Antibody design against chlorite dismutase

The antibody covers a mixed surface on chlorite dismutase from Candidatus Fonsibacter sp. PEL4. Its heavy chain lies across strands and loops with exposed nonpolar side chains, while its light chain meets short helical stretches rich in charged residues. All structures and binding changes here come from computer predictions, not from laboratory measurements.

Target sequence: MKTNAINPVSFIGCADGRWGVQSIKTIIGESLTSTNYIEVYPTHNPLQESKSATWTLRGTTTHVRYTERSEVDELKTRQPQLNRPEATYAALIPIRKNEQWWEMSQDERRNIFEKESGHISISMKYLPAIARRLYHCRELGEPFDFLTWFEFAPQHSSLFDELLAQMRSSREWQFVDREIDIRLKLK

Starting heavy and light variable domains: VH: QVQLVQSGAEVKKPGSSVKVSCKASGGTFRYDVISWVRQAPGQGLEWMGGILILFGAANYAQKFQGRVTITADESTSTAYMELSSLRSEDTAVYYCARSKLRVLDPGYPRFGGMDIWGQGTTVTVSS VL: QSALTQPASVSASPGQSITISCTGTSSDILSGKRVSWYQQHPGKAPKLLIFDTNKRASGVSHRFSGSKSGNTASLTISGLQAEDEADYYCASRGRRRKVVFGTGTKVTVL

Modelled complex:
């Protein structure tokens, strides 16, 4: 069994930053404090980000969870890079799942995630238009379990809304007990 | 071999502060949580707080919120716990302990138990 | 008061098996949580026995096993030996990396 590299990320709500906040909507559960900008620190030394933060959300990347080997291989060929010049819109969608979800076995969660909900297969339909990154944060002691980051060109905004609508109607989303929808525009 | 070595015993007066150090060697400090656990004479273990080194993120048990400060210096692989406004009931042995962040394929980051403990630091608060 | 309750003491003769319970004071405290178990001999720092509810730490005898059902975790010591006489603590990690230790159990080998 091989260990994966740990790649930390911090998302900082702040008074000035690279991504201008267009809206923060509470979809499920507790709200998140308003802020004008978000800064992203994908470096290994995020310790200094808190000086001006309204809030901080932290996560790490690793191999995808609940994913078959063939699905990983297909994602590698189709997932676009971040920071494409045309991708001037972004979204940060923090998600928390309830205790019922976490009491299940990994096999049970995989069944709901893909077999019943089609999380991966649906998401693949929106590549390469919608670039996506998943960050895990439950075990770090963060208020959410997952942070999802999306980048896309403005003309793909309706596709992004369509993707979210499909996810929110899935069996998997019945286990989500907090979700915040943060829409961003590159400054 | 990973080790945690704590600073020596302290005798303090009520109302003062104490700062205990915990120096790590033999491992990767950056991916640890360093926890502080105390034990009063004849009593059980009591978690005070901890710090996730990777993010410099400290958190505290409600009972100690406002009196305890936990910090770390990655360059010296040392964590610190400072307890202020000391009272006689703060007389205890103070331990540091680490939990290692692990990522296995497949999976995502998670912490194991506190698998390495310091030797303990006795703090006595008396008038 | 700790949110995790253990019996104050358990005793048995050498060779017997014992089980130490660790129960949340309300019905959902351990739901979705992983539990660890620690052994402490007098005057010594605690030692990790079990992590992730049922996994033995490195170098720990196979006589120690852990389990959890709902809001109760259990540590079983089989083939009890004199060296097992110690205090035992369960612990769980909640949200915000907060840790709660159980009330502790003194094991006496008769």
């Amino acid at each position: 069994m091989k260990t994966n590299a740990i790649n930390p990320v911090s998302f900082i709500g702040c008074a000035d930053g690279r991504w201008g906040v267009q809206s923060i909507k509470t979809i499920i559960g507790e709200s998140l404090t308003s802020t004008n900008y978000i800064e992203v620190y994908p470096t290994h030394n995020p310790l200094q980000e808190s000086k001006s933060a309204t809030w901080t959300l932290r996560g790490t990347t690793t191999h995808v969870r609940y994913t078959e080997r063939s699905e990983v291989d297909e994602l590698k060929t189709r997932q676009p890079q971040l920071n494409r010049p045309e991708a001037t819109y972004a979204a940060l969608i923090p998600i928390r799942k309830n205790e019922q979800w976490w009491e299940m076995s990994q096999d049970e969660r995989r069944n709901i995630f893909e077999k019943e909900s089609g999380h991966i297969s649906i998401s693949m339909k929106y590549l390469p238009a919608i670039a996506r990154r998943l960050y895990h944060c439950r075990e770090l002691g963060e208020p959410f379990d997952f942070l999802t980051w999306f980048e896309f060109a403005p003309q793909h905004s309706s596709l992004f809304d369509e993707l979210l609508a499909q996810m929110r109607s899935s069996r998997e989303w019945q286990f989500v007990d907090r979700e915040i929808d943060i829409r961003l525009k590159l400054k | 071999q990973v080790q945690l070595v704590q600073s020596g015993a302290e005798v303090k007066k009520p109302g003062s502060s104490v700062k205990v150090s915990c120096k790590a060697s033999g491992g990767t400090f950056r991916y640890d949580v360093i926890s502080w656990v105390r034990q009063a004479p004849g009593q059980g273990l009591e978690w005070m707080g901890g710090i996730l080194i990777l993010f410099g993120a400290a958190n505290y048990a409600q009972k100690f919120q406002g009196r305890v400060t936990i910090t770390a210096d990655e360059s010296t692989s040392t964590a610190y716990m400072e307890l202020s406004s000391l009272r006689s009931e703060d007389t205890a042995v103070y331990y540091c302990a680490r939990s290692k962040l692990r990522v296995l394929d497949p999976g995502y980051p998670r912490f194991g138990g506190m698998d390495i403990w310091g030797q303990g630091t006795t703090v006595t608060v008396s008038s | 008061q700790s949110a995790l309750t253990q019996p104050a003491s358990v005793s048995a003769s050498p060779g017997q098996s014992i089980t130490i319970s660790c129960t949340g004071t309300s019905s959902d405290i351990l739901s979705g949580k992983r539990v660890s178990w620690y052994q402490q001999h007098p005057g010594k720092a605690p030692k990790l026995l079990i992590f992730d509810t049922n996994k033995r730490a490195s170098g720990v005898s196979h006589r120690f096993s852990g389990s959890k059902s709902g809001n109760t975790a259990s540590l079983t010591i089989s083939g009890l030996q004199a060296e097992d006489e110690a205090d035992y603590y369960c612990a769980s990690r909640g949200r915000r990396r907060k840790v709660v230790f159980g009330t502790g159990t003194k094991v006496t080998v008769l």

Residues are numbered sequentially along each chain, without an antibody numbering scheme. Each round is compared with the parent, the best design up to that point.

The first round puts leucine in place of heavy Phe111, in CDR-H3, and the predicted effect is strongly positive. Phenylalanine rests against target Glu139, whereas leucine hydrogen-bonds to it through the backbone. Heavy Leu101 also reaches target Leu140, while heavy Arg110 loses its packing on Glu139. The smaller side chain may let the loop settle more closely. This design becomes the parent.

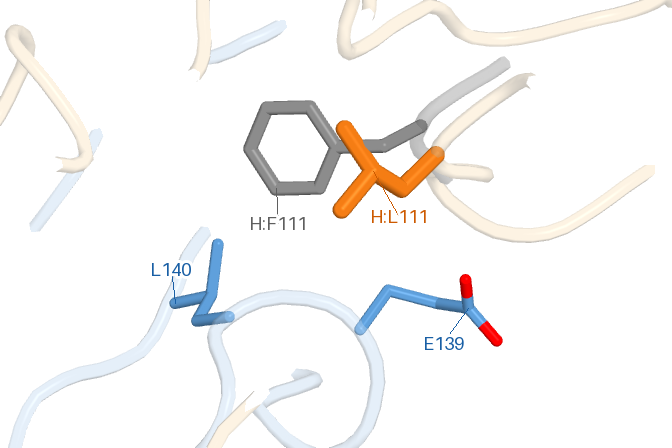
Leucine in place of heavy Phe111 near target Glu139 and Leu140, with the old side chain gray, the new one orange and target residues blue. Only one of the repeated predictions is pictured each time, with dashes for its possible hydrogen bonds; the discussion ignores those that don't recur across predictions.

With asparagine in place of light Gly32, in CDR-L1, the modelled interaction gets weaker. Glycine's backbone hydrogen-bonds to target Glu103 and Arg138. Asparagine instead bonds to target Glu99 and leans on Glu99 and Glu103, and the salt bridge from light Lys68 to Glu103 disappears. A side chain here probably disturbs a close backbone fit.

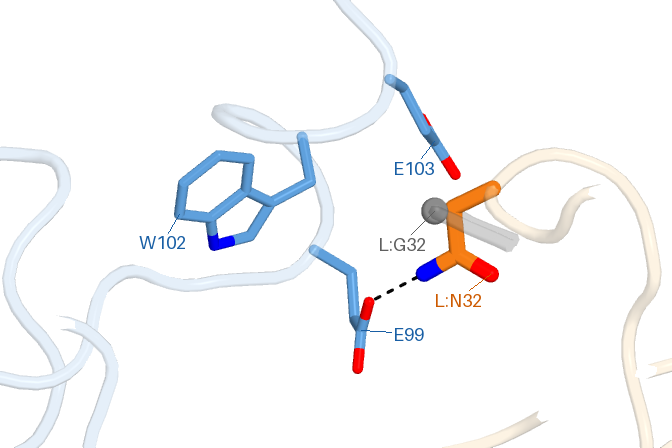
Asparagine in place of light Gly32, with target Glu99, Trp102 and Glu103.

Lysine in place of heavy Phe55, in CDR-H2, underperforms badly in silico. The ring sits against target Pro8, Arg58 and Leu140, but the variant has no reliable pose from which to read new contacts. A positive charge plausibly suits neither the nonpolar residues nor the arginine.

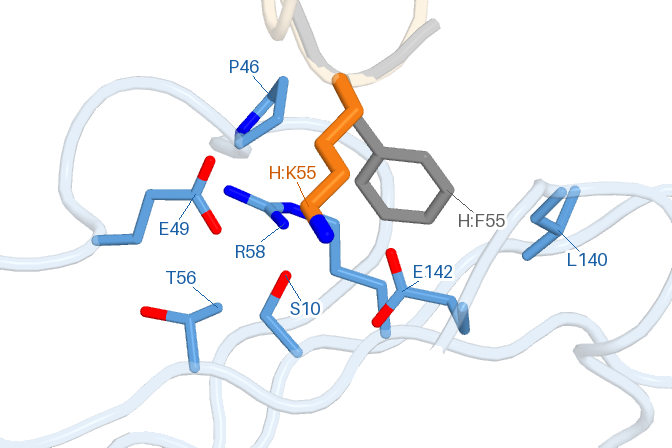
Lysine in place of heavy Phe55, laid onto the parent's pose, with target residues including Arg58 and Leu140.

Next door, aspartate in place of heavy Leu54 has a strongly negative predicted effect. Leucine covers target Pro8, whereas aspartate hydrogen-bonds to target His44. Heavy Leu101 and Val103 also lose their hold on target Leu140 and Ile6, respectively. The new polar contacts, including a salt bridge from light Lys33 to target Glu99, apparently cannot replace that nonpolar packing.

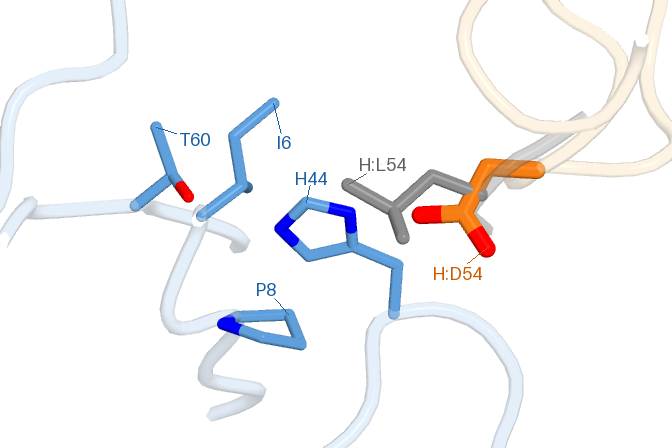
Aspartate in place of heavy Leu54, with target Ile6, Pro8, His44 and Thr60.

The next round pairs valine in place of heavy Phe55 with leucine in place of heavy Tyr108, in CDR-H3, and the modelled interaction weakens. Valine touches target His44 and Arg58 but misses Pro8 and Leu140, and heavy Leu54 also slips off Pro8. Leucine at 108 keeps tyrosine's contact with target His136 but not with Arg65. Thinner cover of the nonpolar patch is a plausible cause, though the edits cannot be separated.

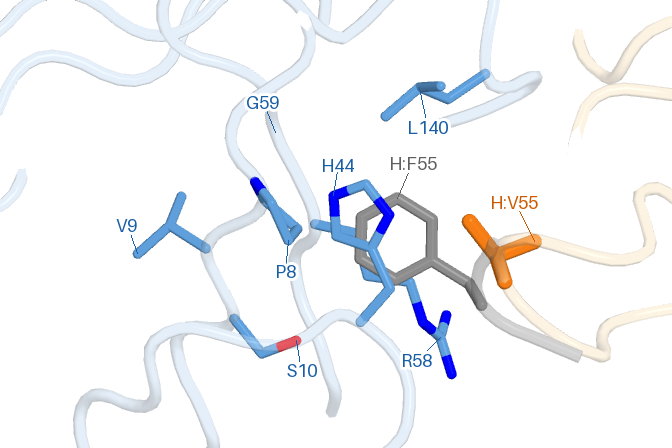
Valine in place of heavy Phe55, with target residues including Pro8, His44, Arg58 and Leu140.

Serine in place of heavy Gly107, in CDR-H3, leaves the predicted interaction about the same. Glycine's backbone hydrogen bond to target Thr62 gives way to a glancing contact, suggesting that this bond is dispensable.

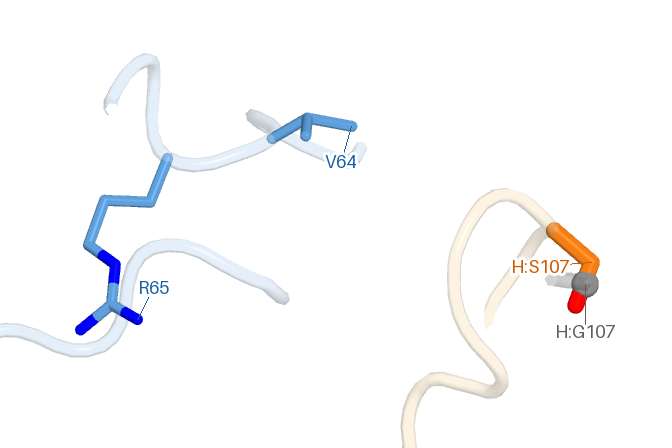
Serine in place of heavy Gly107, with target Val64 and Arg65.

Aspartate in place of heavy Tyr31, in CDR-H1, together with arginine in place of heavy Tyr108, performs on a par with the parent in silico. Tyr31 packs against target Ile6 and bonds to its backbone, while aspartate only grazes target Asn4. Arginine retains target His136 and loses Arg65. Neither tyrosine looks essential, although new contacts, such as heavy Val103 on target Thr62, may compensate.

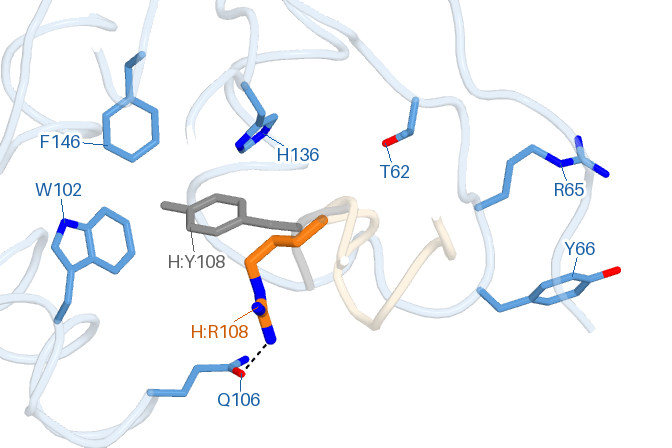
Arginine in place of heavy Tyr108, with target residues including Thr62, Arg65 and His136.

In CDR-L3, lysine in place of light Arg95 comes with asparagine in place of light Arg96, and the predicted effect is negative. Arg95 forms salt bridges with target Glu99 and Asp145, lies against target Arg96 and bonds to the backbone of target Lys97. Of these, lysine keeps only the Glu99 bridge, adding a backbone bond to target Gly141. Light position 96 just brushes Gly141 either way. Arginine's branched tip may serve several partners better than lysine can, but neither edit is tested alone.

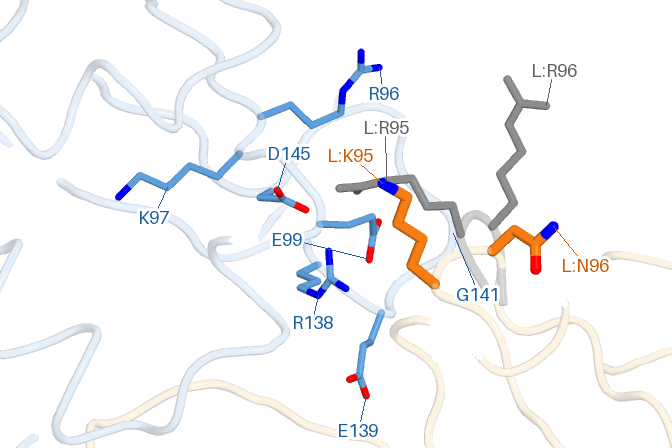
Lysine and asparagine in place of light Arg95 and Arg96, with target residues including Glu99, Gly141 and Asp145.

Lysine in place of heavy Arg110, in CDR-H3, makes no clear predicted difference. Arginine sits near the like charges of target Arg65 and Arg109, and lysine only skims target Glu139. Neither appears to provide much grip.

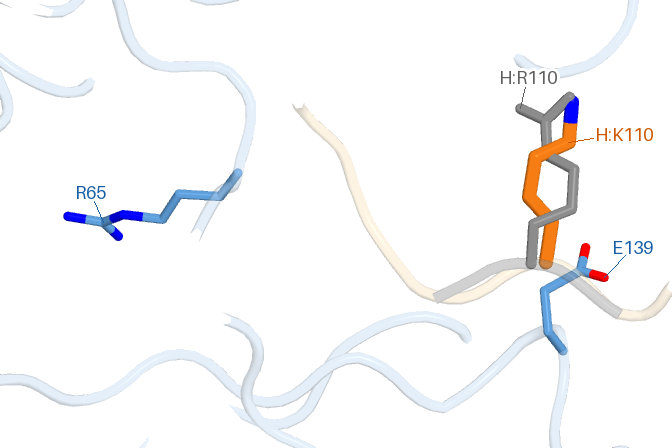
Lysine in place of heavy Arg110, with target Arg65 and Glu139.

With asparagines in place of both heavy Arg102 and heavy Pro109, in CDR-H3, the modelled interaction gets much weaker. Arg102 hardly reaches target Ile6, and its replacement has no stable partner. Proline packs against target His136, whereas asparagine merely brushes target Thr62 and Glu139, and the whole pose shifts. Proline's rigidity may help shape the loop, though either edit could be responsible.

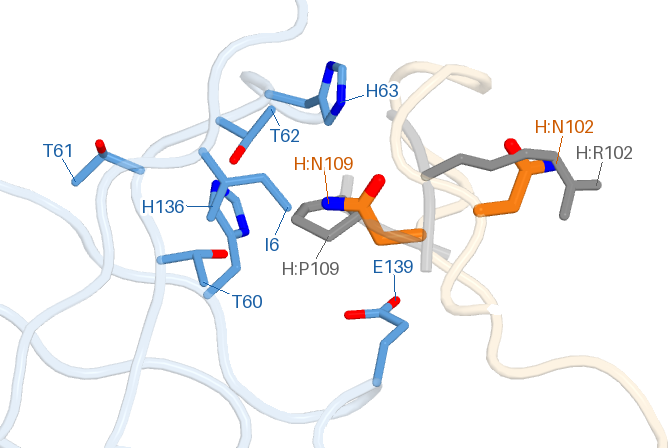
Asparagines in place of heavy Arg102 and Pro109, with target residues including Ile6, Thr62, His136 and Glu139.

For glutamate in place of heavy Gly107, the predicted effect is neutral. The backbone hydrogen bond moves from target Thr62 to His136, and heavy Tyr108 leaves target Arg65. As with serine, the position seems to have room for a side chain without profiting from one.

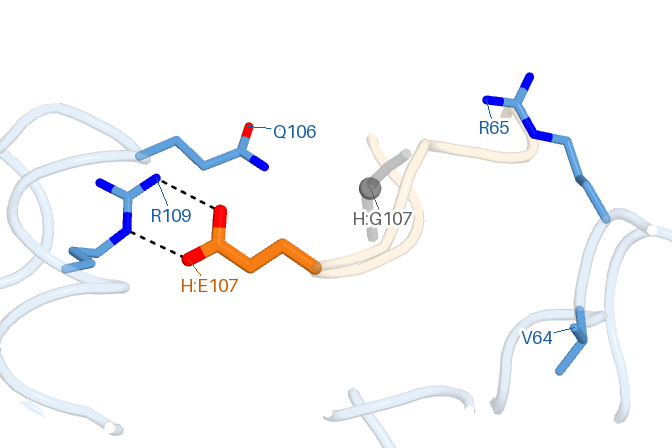
Glutamate in place of heavy Gly107, with target Val64, Arg65, Gln106 and Arg109.

Phenylalanine in place of heavy Leu54, combined with aspartate in place of light Gly32, underperforms in silico. The ring extends leucine's contact with target Pro8 to Ile6 and Thr60. Aspartate trades glycine's backbone bonds for a salt bridge with target Arg138, and light Lys68 again loses target Glu103. The resemblance to the asparagine edit points toward position 32, without clearing the phenylalanine.

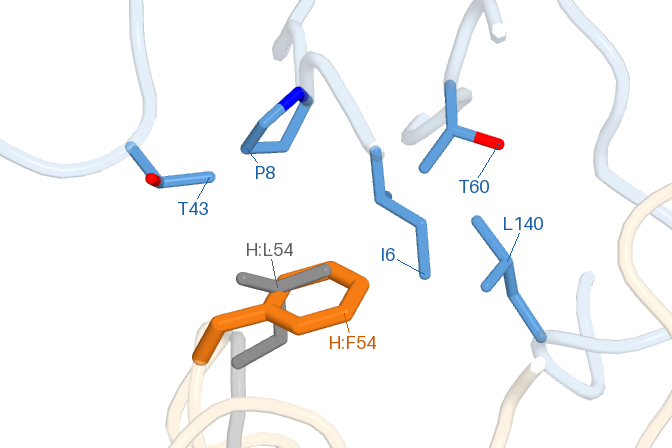
Phenylalanine in place of heavy Leu54, with target residues including Ile6, Pro8 and Thr60.

Isoleucine in place of heavy Leu54 leaves the modelled interaction essentially unchanged. Both side chains rest on target Pro8, consistent with a site that accepts a medium-sized nonpolar residue of either shape.

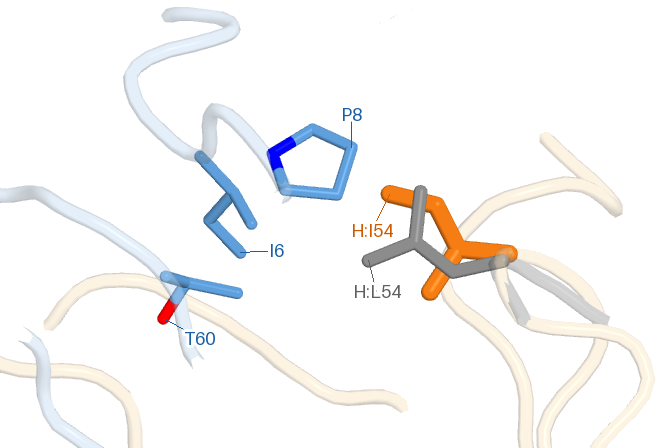
Isoleucine in place of heavy Leu54, with target Ile6, Pro8 and Thr60.

Leucine in place of light Arg34, in CDR-L1, has a large negative predicted effect. Arginine forms a salt bridge with target Glu139, and leucine finds no lasting contact. Light Lys33 gains a bridge to target Glu99, which apparently does not make up the loss.

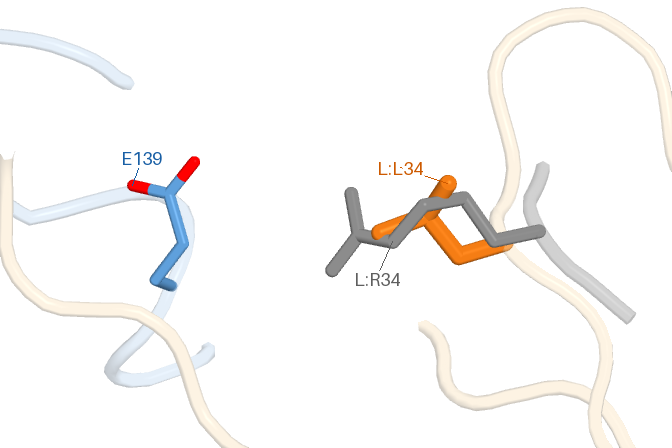
Leucine in place of light Arg34, with target Glu139.

With aspartate in place of the same light Arg34, the modelled interaction is also far weaker. The salt bridge becomes a close approach of two negative charges. Since uncharged leucine suffers too, losing the pairing with target Glu139 is the likely common cause.

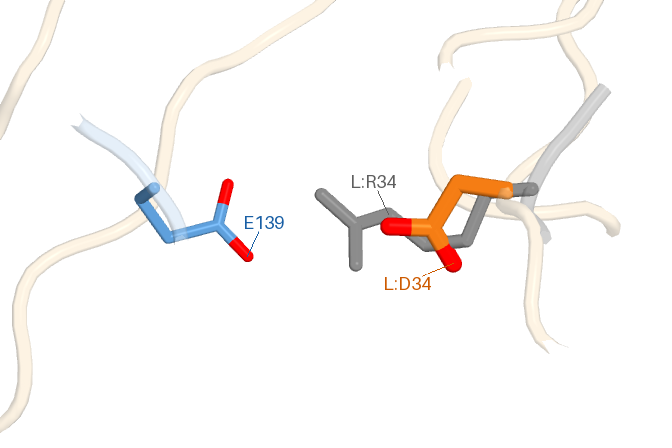
Aspartate in place of light Arg34, with target Glu139.

Phenylalanines in place of heavy Tyr108 and of light Ser31, in CDR-L1, together outperform the parent in silico. Heavy Phe108 gives up tyrosine's packing on target Arg65 and His136 and only grazes Thr62. Where serine scarcely meets target Glu99 and Glu103, light Phe31 lies against both and against Gln100, presumably along their carbon stems. Light Arg96 also bonds to the backbone of target Gly141. The broader helix contact is a plausible source of the gain, but neither edit is isolated. Both are kept.

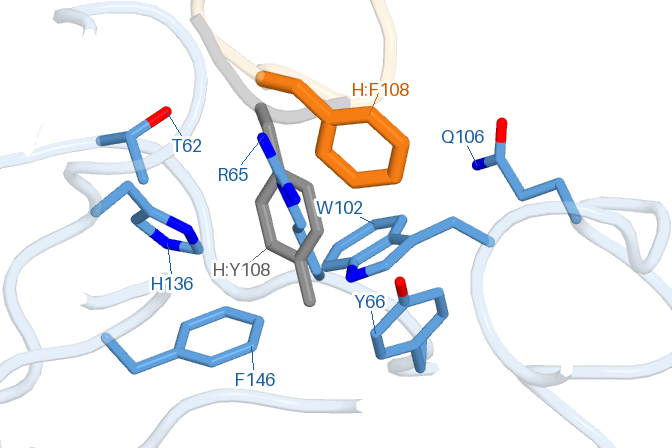
Phenylalanine in place of heavy Tyr108, with target residues including Thr62, Arg65 and His136.

This design is the best overall, carrying heavy Leu111, heavy Phe108 and light Phe31. Its interface is confidently modelled, and it far outperforms the starting antibody in silico.

Final sequences: VH: QVQLVQSGAEVKKPGSSVKVSCKASGGTFRYDVISWVRQAPGQGLEWMGGILILFGAANYAQKFQGRVTITADESTSTAYMELSSLRSEDTAVYYCARSKLRVLDPGFPRLGGMDIWGQGTTVTVSS VL: QSALTQPASVSASPGQSITISCTGTSSDILFGKRVSWYQQHPGKAPKLLIFDTNKRASGVSHRFSGSKSGNTASLTISGLQAEDEADYYCASRGRRRKVVFGTGTKVTVL

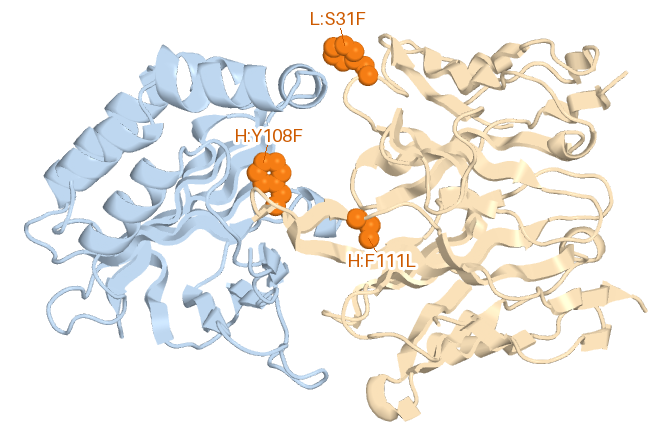
The final complex, with the target pale blue, the antibody pale orange and side chains that differ from the start as orange spheres.

The predictions favor nonpolar cover over target Ile6, Pro8 and Leu140, with phenylalanine at heavy 55 and leucine or isoleucine at heavy 54. Target Glu139 is best served by arginine at light 34 and a backbone bond from heavy 111, where leucine is preferred to phenylalanine. Along the helix bearing target Glu99 and Glu103, they favor glycine at light 32 and, on paired evidence only, an aromatic ring at light 31. Paired edits likewise support keeping light Arg95 near target Asp145 and heavy Pro109 on target His136. Heavy 107 and 110 tolerate the edits tried, and heavy 108 appears permissive. The changes to avoid are charges at heavy 54 or 55, side chains at light 32, and loss of the positive charge at light 34.